The surface covered by this nanobody is built mainly from two helical stretches of the target, together with neighbouring loops and a few strand residues, and it mixes hydrophobic side chains with polar and acidic ones. The target is an AraC effector-binding domain-containing protein from Bacillota, and the sequence used may be just one domain of it.

Target sequence: MKFKVETLPNYRLAYVRRVGPYGSANIEVMEKLKKWAREKNLSSIILAIQQDNPETTLPEDCRFDACIVISEDYQIDNSICEGELAGGKYLAYEVKHTAEDIQEAYANIFIDLQMNGYQIDNKPILERYTEEMVNNHYCEICVPIKA

Starting nanobody: QLQLVESGGGLVQAGGSMRLSCAASGTSFFLYMGWHRQAPGKQRELVARIDFGNTEYDDSVKGRFTISRDNTKNTVYLQMNSLKVEDTAVYYCAALVFLAYEGPSPLVAYWGQGTQVTVSS

The two are predicted to dock like this:
Amino acid sequence: MKFKVETLPNYRLAYVRRVGPYGSANIEVMEKLKKWAREKNLSSIILAIQQDNPETTLPEDCRFDACIVISEDYQIDNSICEGELAGGKYLAYEVKHTAEDIQEAYANIFIDLQMNGYQIDNKPILERYTEEMVNNHYCEICVPIKA
Amino acid sequence: QLQLVESGGGLVQAGGSMRLSCAASGTSFFLYMGWHRQAPGKQRELVARIDFGNTEYDDSVKGRFTISRDNTKNTVYLQMNSLKVEDTAVYYCAALVFLAYEGPSPLVAYWGQGTQVTVSS
């Protein structure tokens, strides 16, 4: 499976947050973000970020962020939350946006990490979407790695 | 539905050895698998964790416990050597999984029911 090493810059984000068990409700959060973006005529990178590790955070306390990257000079109002993502090194995996192909990608990611000598960093794995990716039925899984 | 089944617990004398196994049933793939333990009156604590490139151990078990993983069977093992009375606890298998999903893949933790390990002096 193909991957690339990518250094992400620091991002300024607009986001919608849900607190609660991760699951199908995250789809609704993504739809809220996409609606907001359409109303603001924004077309940018969308990130799905599961901020908490459910091994060590109670399900009811887990934070899911549906995010869109905004420029540093974007004039944000009170209709959405503002935040940031610190930059860093990632392995980016391009994958067809189907349940089966995403499952296969996660199954292979860790084999590829071991074979290539990368170590996962203690930061969230990102699911990344652009308009081009969605139009071509792809997304990216971005796995944080240690330098 | 993913299920984790622990086996291998029981009674052992101090200084002895024991091997725990945790088999995952289902079609999911695991980000991490590991072992936690809970002694009487204490909070559950991490013992050992493994992904495909890294292991992590609590300081109290380093050099005595070894975690290993058989990815073809979705099974994780904990080899416990030089056991001490303070290792007495219920040992829980845990797995952290991105579920296959239309939309954002939810990250979920699954836990086994636990297996008792008792170390006698």
């Amino acid at each position: 499976m193909k991957f690339k090493v990518e250094t992400l810059p620091n991002y300024r984000l607009a986001y919608v947050r849900r607190v609660g068990p991760y699951g199908s409700a995250n789809i609704e959060v993504m739809e809220k973000l996409k609606k907001w973006a359409r109303e603001k005529n924004l077309s940018s990178i969308i990130l799905a970020i599961q901020q908490d590790n459910p091994e060590t955070t109670l399900p009811e306390d887990c934070r899911f962020d549906a995010c869109i990257v905004i420029s540093e000079d974007y004039q944000i109002d009170n209709s959405i939350c503002e935040g940031e993502l610190a930059g860093g090194k990632y392995l980016a995996y391009e994958v067809k946006h189907t349940a089966e192909d995403i499952q296969e990608a996660y199954a292979n990611i860790f084999i590829d990490l071991q074979m290539n000598g990368y170590q996962i960093d203690n930061k969230p794995i990102l699911e990344r979407y652009t308009e081009e990716m969605v139009n071509n039925h792809y997304c990216e899984i971005c796995v944080p790695i240690k330098a | 539905q993913l299920q984790l089944v622990e086996s291998g617990g029981g009674l052992v004398q101090a200084g002895g050895s024991m091997r725990l196994s945790c088999a995952a049933s289902g079609t999911s793939f695991f980000l991490y698998m590991g072992w936690h333990r809970q002694a009487p009156g204490k909070q559950r604590e991490l013992v050992a964790r493994i992904d495909f490139g890294n292991t992590e151990y609590d300081d109290s078990v380093k050099g005595r416990f070894t975690i290993s993983r058989d990815n073809t069977k979705n099974t994780v093992y904990l080899q416990m050597n030089s056991l001490k009375v303070e290792d007495t606890a219920v040992y829980y298998c845990a797995a952290l999984v991105f579920l296959a999903y239309e939309g954002p893949s939810p990250l979920v933790a699954y836990w086994g029911q636990g297996t008792q390990v008792t170390v006698s002096s």

Residues are numbered sequentially along each chain, without an antibody numbering scheme. All structures and effects on binding described here were computed, and none was measured in the laboratory.

In the starting model, the binder's third antigen-binding loop, CDR3, made most of the contacts, reaching the target around Y22 to M30, Q50 to P54 and A99 to Y106. CDR1 and CDR2 met target F110, while CDR2 and the framework engaged target E55. Each trial altered the best design so far, called the current lead.

Trial 1 made three CDR3 substitutions: P104V, P106A and V108I. P104 had rested against target M30, A48 and F64, P106 lay on target Y22 and G23, and V108 grazed target P54. The variant was predicted to bind more tightly and became the current lead. V104 met target N26, I27 and F64, A106 kept the proline's partners, and I108 made only light contact. New backbone hydrogen bonds reached target Q103 and Y129. Proline restricts backbone geometry, so removing two may have let the loop settle more comfortably.

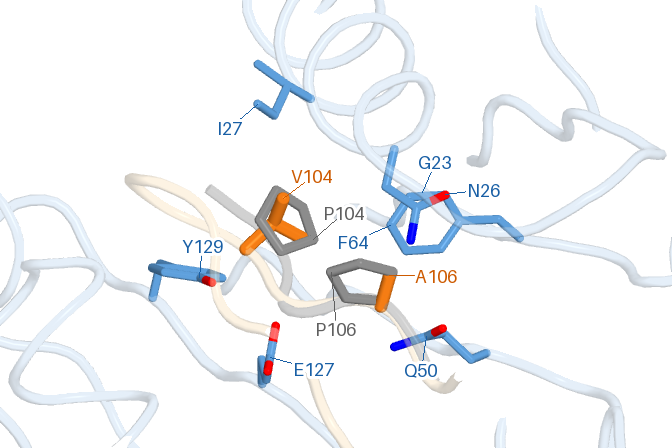
P104V and P106A near target G23, N26, I27 and F64, with old side chains gray, new ones orange and target residues blue. In every panel, a dashed line is a polar contact in that particular model; some don't hold up in repeat predictions, and the text doesn't count them.

Trial 2 combined N54R in CDR2 with L99V and S105R in CDR3. N54 and L99 had only brushed target Q119 and Q103, respectively, while S105 hydrogen-bonded to target E127 and made backbone bonds with target N26, Q50 and E127. This design scored far below the current lead. It could not be placed reliably on the target, so its contacts were unknown. One possibility is that arginine, despite complementing glutamate in charge, was too long for the serine's site.

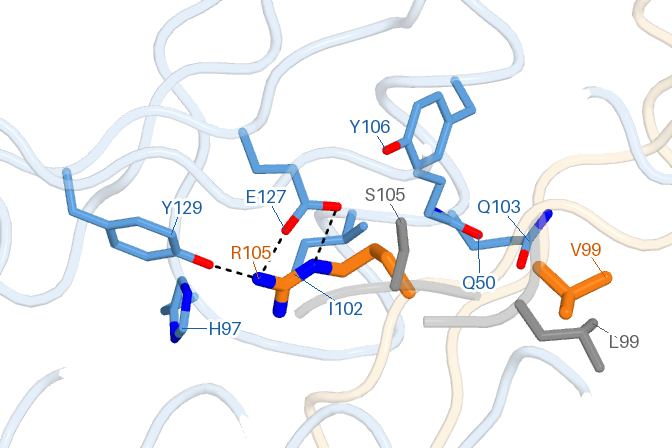
S105R and L99V with target Q50, Q103, Y106 and E127.

Trial 3 changed each loop, with Y32S in CDR1, F52R in CDR2 and A100W in CDR3. Y32 had no consistent partner, F52 lay against target F110 and Q114, and A100 touched target A99, I102 and Q103. Together the substitutions were expected to enhance affinity, and all were carried forward. The binder shifted, and its framework residue H36 left target E55, which S32 now grazed. R52 formed a salt bridge with target E104 and a hydrogen bond with target N108, while W100 spread over target H97, T98, A99 and I102. The charge pair and broader packing were both plausible benefits, but neither was isolated here.

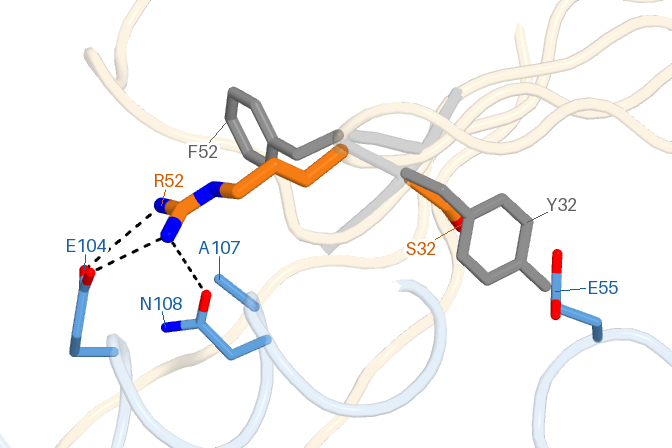
F52R and Y32S with target E55, E104, A107 and N108, the old binder superimposed on the new pose.

Trial 4 introduced L31R in CDR1 with F98L and S105R in CDR3. L31 had contacted target Y106 and A107, F98 nestled among target A99, I102, Q103 and Y106, and S105 bonded to target N26 and E127. The variant ranked far worse, and no dependable binding arrangement emerged. Its sharing S105R with trial 2 cast suspicion on that substitution, although a charge at the hydrophobic site of L31 could also have hurt.

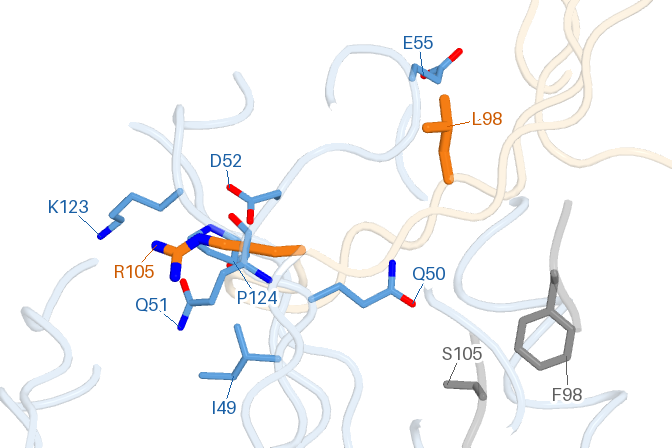
S105R and F98L, overlaid on the earlier pose, near target Q50, D52, E55 and K123.

Trial 5 tested L31K alongside R49Q and G53S in CDR2. L31 had sat on target Y106 and A107, while R49 lightly touched target E55 and G53 skimmed target Q114. Binding was predicted to be much weaker. K31 moved to target F110, and Q49 and the framework engaged target E55, but binder R52 lost its bonds to target E104 and N108. Lysine may have suited the leucine's nonpolar site poorly, and the contacts gained evidently did not compensate.

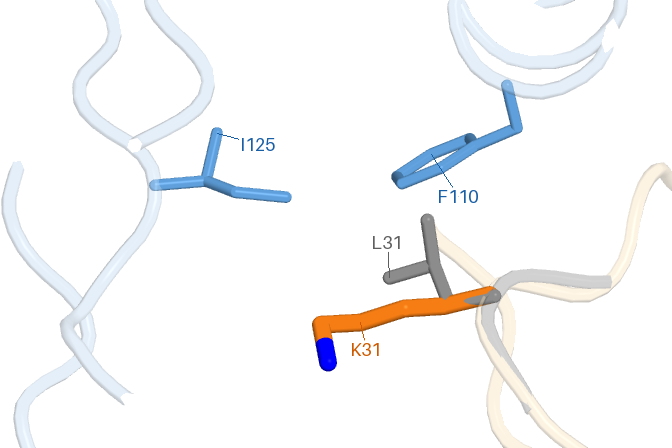
L31K with target F110 and I125, the old binder superimposed on the new pose.

Trial 6 made the single substitution F98I, replacing the ring that lay among target A99, I102, Q103 and Y106. It ranked about level with the current lead, which kept F98. Isoleucine retained target Q103 and Y106 and made a backbone hydrogen bond with the former, while other CDR3 contacts were exchanged. A branched hydrophobic side chain therefore seemed an adequate stand-in for the aromatic ring.

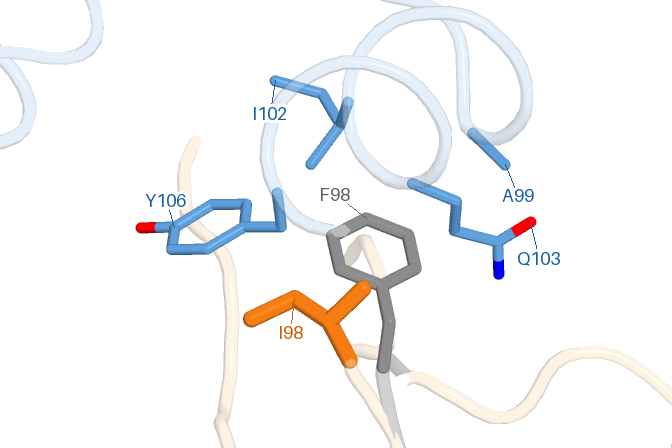
F98I among target A99, I102, Q103 and Y106.

Trial 7 brought together L31V, R49S and, in CDR3, L107D. Both leucines had touched target Y106, L107 also made a backbone hydrogen bond with target Q50, and R49 just reached target E55. The combination was expected to reduce affinity greatly, and the model gave no trustworthy placement. Burying an aspartate where leucine had met an aromatic ring would probably be costly, though the other substitutions may have contributed.

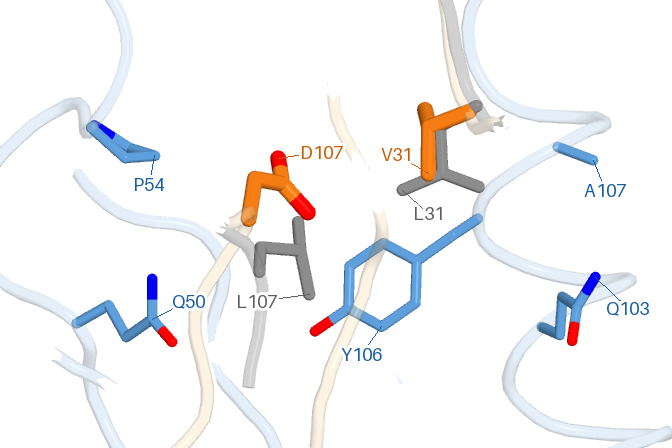
L107D and L31V, overlaid on the earlier pose, near target Q50, Y106 and A107.

Trial 8 tried W100F alone, where tryptophan had covered target H97, T98, A99 and I102. Predicted affinity was essentially unchanged, and W100 stayed. Phenylalanine reached the same residues, suggesting that neither the extra ring nor the hydrogen-bond donor of tryptophan was needed.

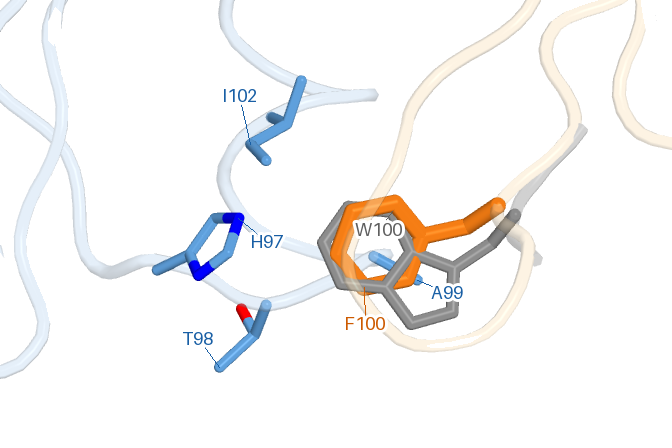
W100F beside target H97, T98, A99 and I102.

Trial 9 made F30I in CDR1, at a residue with no persistent contact with the target. The variant scored above the current lead and replaced it. Isoleucine had no persistent partner either, so direct contacts did not explain the gain. An effect on the shape of the loop, which carries the contacting residues F29 and L31, was conceivable but untested.

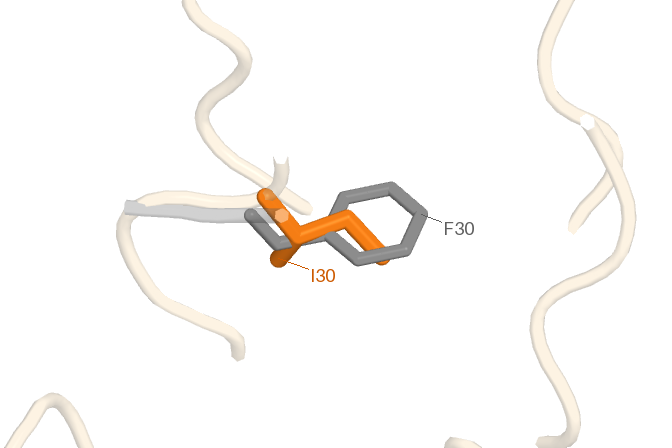
F30I, with no target residue close enough to be drawn.

Trial 10 combined F29L, R49N and N54T. In the current lead, F29 lay against target Q103 and A107, R49 formed a salt bridge with target E55, and N54 grazed target F110 and Q114. This design was predicted to bind far more weakly. T54 gained a hydrogen bond to target Q114, but L29 lost target A107 and N49 scarcely reached target E55. The bridge from binder R52 to target E104 also disappeared. Losing both charge pairs and some packing probably outweighed the new bond.

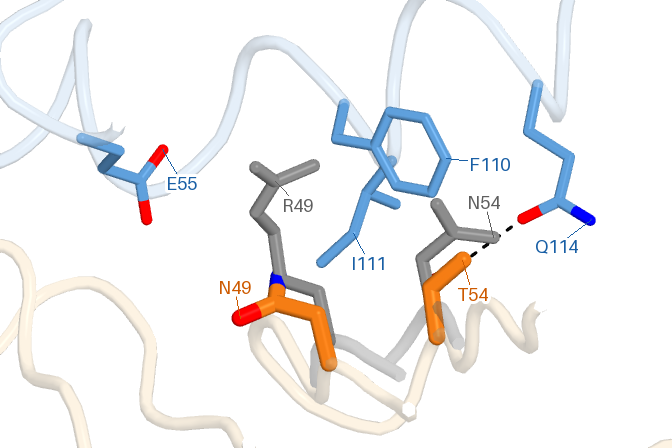
N54T and R49N with target E55, F110, I111 and Q114.

Trial 11 comprised N54G, F98V and V104F. N54 had lightly contacted target F110 and Q114, F98 sat among target A99, I102, Q103 and Y106, and V104 rested on target N26, I27 and M30. The variant ranked worse. G54 had no steady partner, V98 kept only target Q103 and Y106, and both F104 and the neighbouring S105 lost their hold on target N26. Since isoleucine at 98 had given up the same packing without penalty, the bulk of F104 was a reasonable suspect, although valine might have been too small.

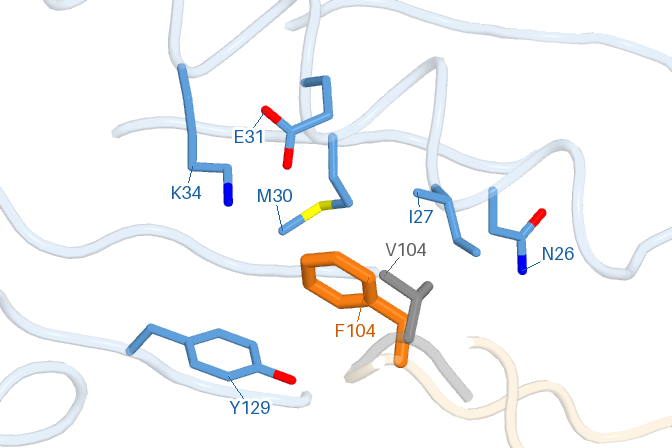
V104F beside target N26, I27, M30 and Y129.

Trial 12 paired N54G with the CDR3 substitutions W100S and E102D. N54 had skimmed target F110 and Q114, W100 covered target H97 to A99 and I102, and binder E102 had no regular partner. The design scored about the same as the current lead and was not adopted. S100 touched only target A99, D102 brushed target I27, and G54 made no lasting contact. The broad tryptophan contact thus appeared dispensable, a reason not to credit it with the gain in trial 3.

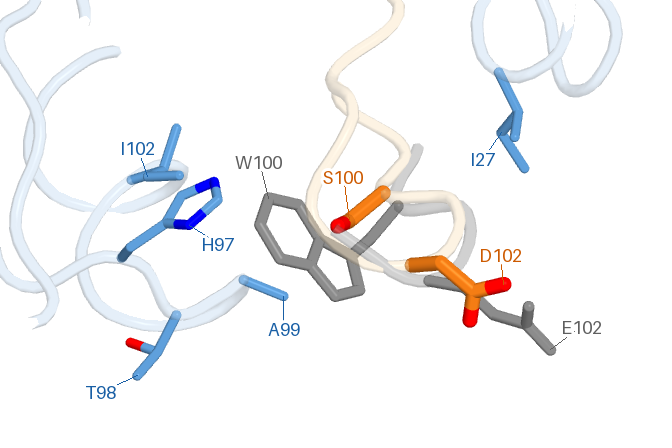
W100S and E102D with target I27, H97, A99 and I102.

Trial 13 introduced R52I in CDR2 with L96Y and Y101Q in CDR3. R52 had paired with target E104, L96 leaned on target E55, and Y101 lay across target G23, S24 and I27. A large drop in affinity was predicted, and the binder's position was too uncertain to interpret. Isoleucine cannot form a salt bridge, glutamine lacks a flat ring, and tyrosine needs more room than leucine, so any of the substitutions could have been responsible.

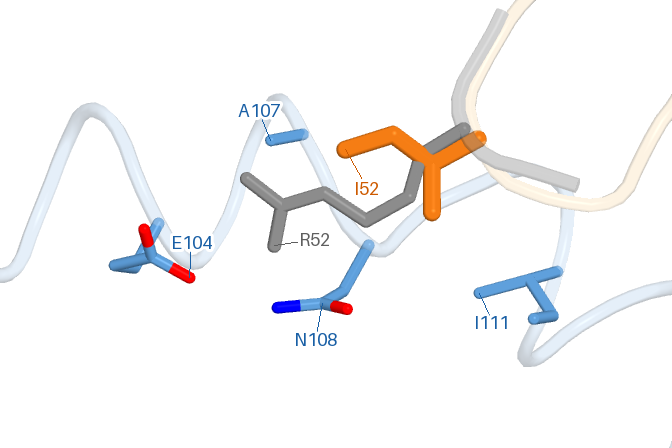
R52I, overlaid on the earlier pose, near target E104, A107, N108 and I111.

Trial 14 altered CDR3 with G103S, S105G and L107F. The old residues had made backbone hydrogen bonds with target H97, N26 and Q50, respectively; S105 also bonded to target E127, and L107 touched target Y106. The variant scored below the current lead. Those backbone bonds survived and F107 lay against target Q50 and Y106, but the bond to target E127 was gone, and binder F98 and W100 lost some packing. Removing the serine hydroxyl was a likely cost, perhaps compounded by glycine's flexibility.

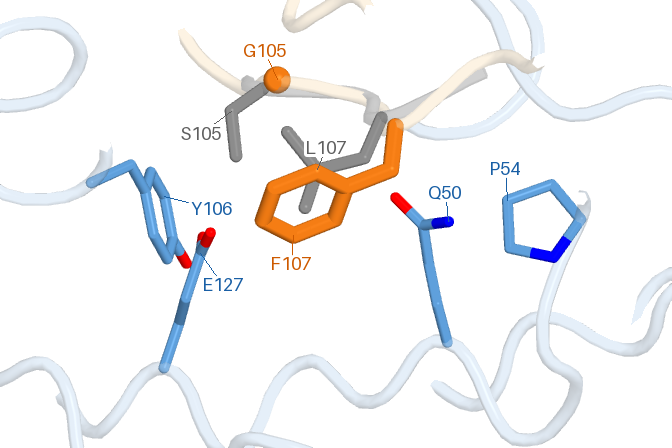
L107F and S105G with target Q50, P54, Y106 and E127.

Trial 15 tested L31T, Y101H and A109G. L31 had rested on target Y106 and A107, Y101 on target G23, S24 and I27, and A109, late in CDR3, on target P54 and E55. The design ranked far worse. T31 and G109 kept only glancing contacts, and H101 held only target S24. Binder F29, D51 and S105 also lost contacts, although others appeared in CDR3. Smaller or more polar residues had probably loosened several patches at once.

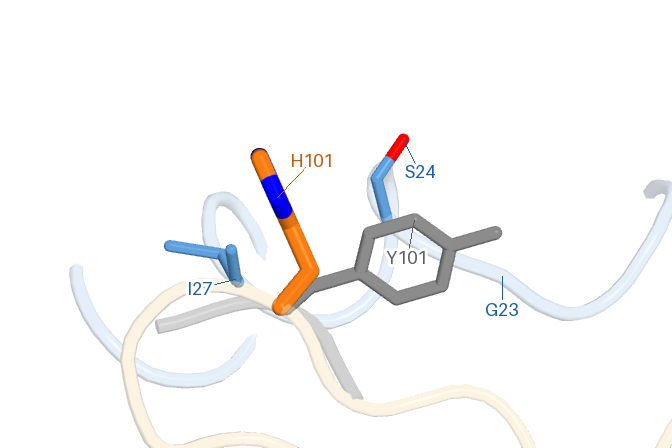
Y101H beside target G23, S24 and I27.

Trial 16 made L31R, S32T and Y101T. L31 had touched target Y106 and A107, S32 grazed target E55, and Y101 spanned target G23, S24 and I27. The variant was predicted to bind much more weakly. Neither R31 nor T32 held a steady contact, and T101 lost target G23, although binder E102 now met target I27. As in trial 15, the loss of both leucine and tyrosine packing offered a likely explanation, but their effects could not be separated.

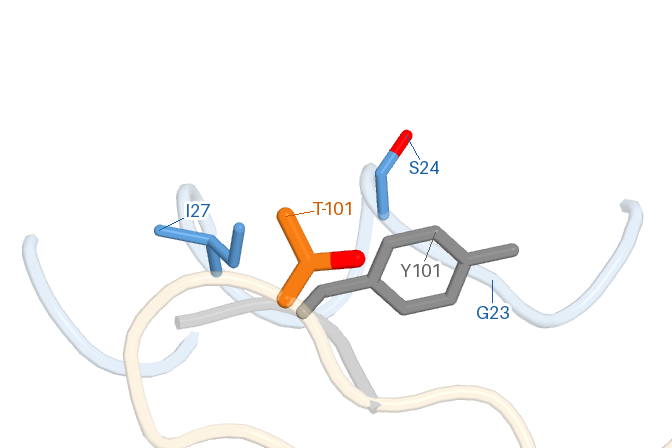
Y101T beside target G23, S24 and I27.

The best design overall came from trial 9 and carried F30I, Y32S, F52R, A100W, P104V, P106A and V108I. It ranked far better than the starting nanobody, and its interface was predicted with confidence.

Final nanobody: QLQLVESGGGLVQAGGSMRLSCAASGTSFILSMGWHRQAPGKQRELVARIDRGNTEYDDSVKGRFTISRDNTKNTVYLQMNSLKVEDTAVYYCAALVFLWYEGVSALIAYWGQGTQVTVSS

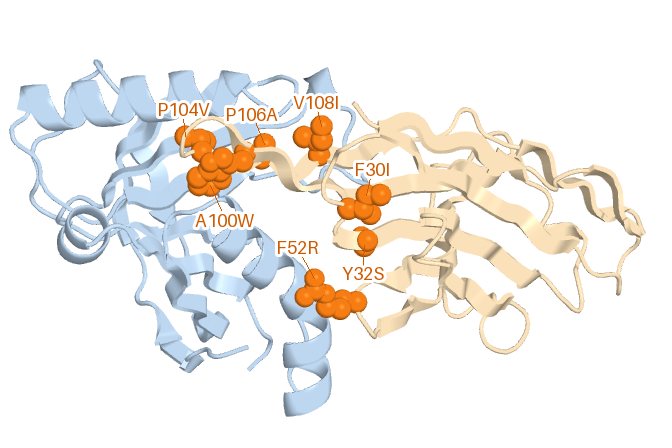
The final complex, with the target pale blue, the binder pale orange and side chains that differ from the start as orange spheres.

The predictions favored a binder with hydrophobic side chains on both helical stretches: F29, L31 and F98 along target A99 to A107, and Y101 and V104 around target I27. They also favored L107 against target Y106, a small hydroxyl-bearing residue at binder position 105 for target E127, and arginines at binder positions 49 and 52 facing target E55 and E104. Most of these preferences were inferred from combined substitutions; only the benefit of isoleucine at binder position 30 was isolated. Binder position 98 accepted isoleucine, and position 100 tolerated phenylalanine or, in combination, serine.

The changes to avoid in the binder, as judged from those combinations, were charged or smaller residues at 31, replacement of the tyrosine at 101 or either arginine, arginine or glycine at 105, aspartate at 107, and possibly extra bulk at 104.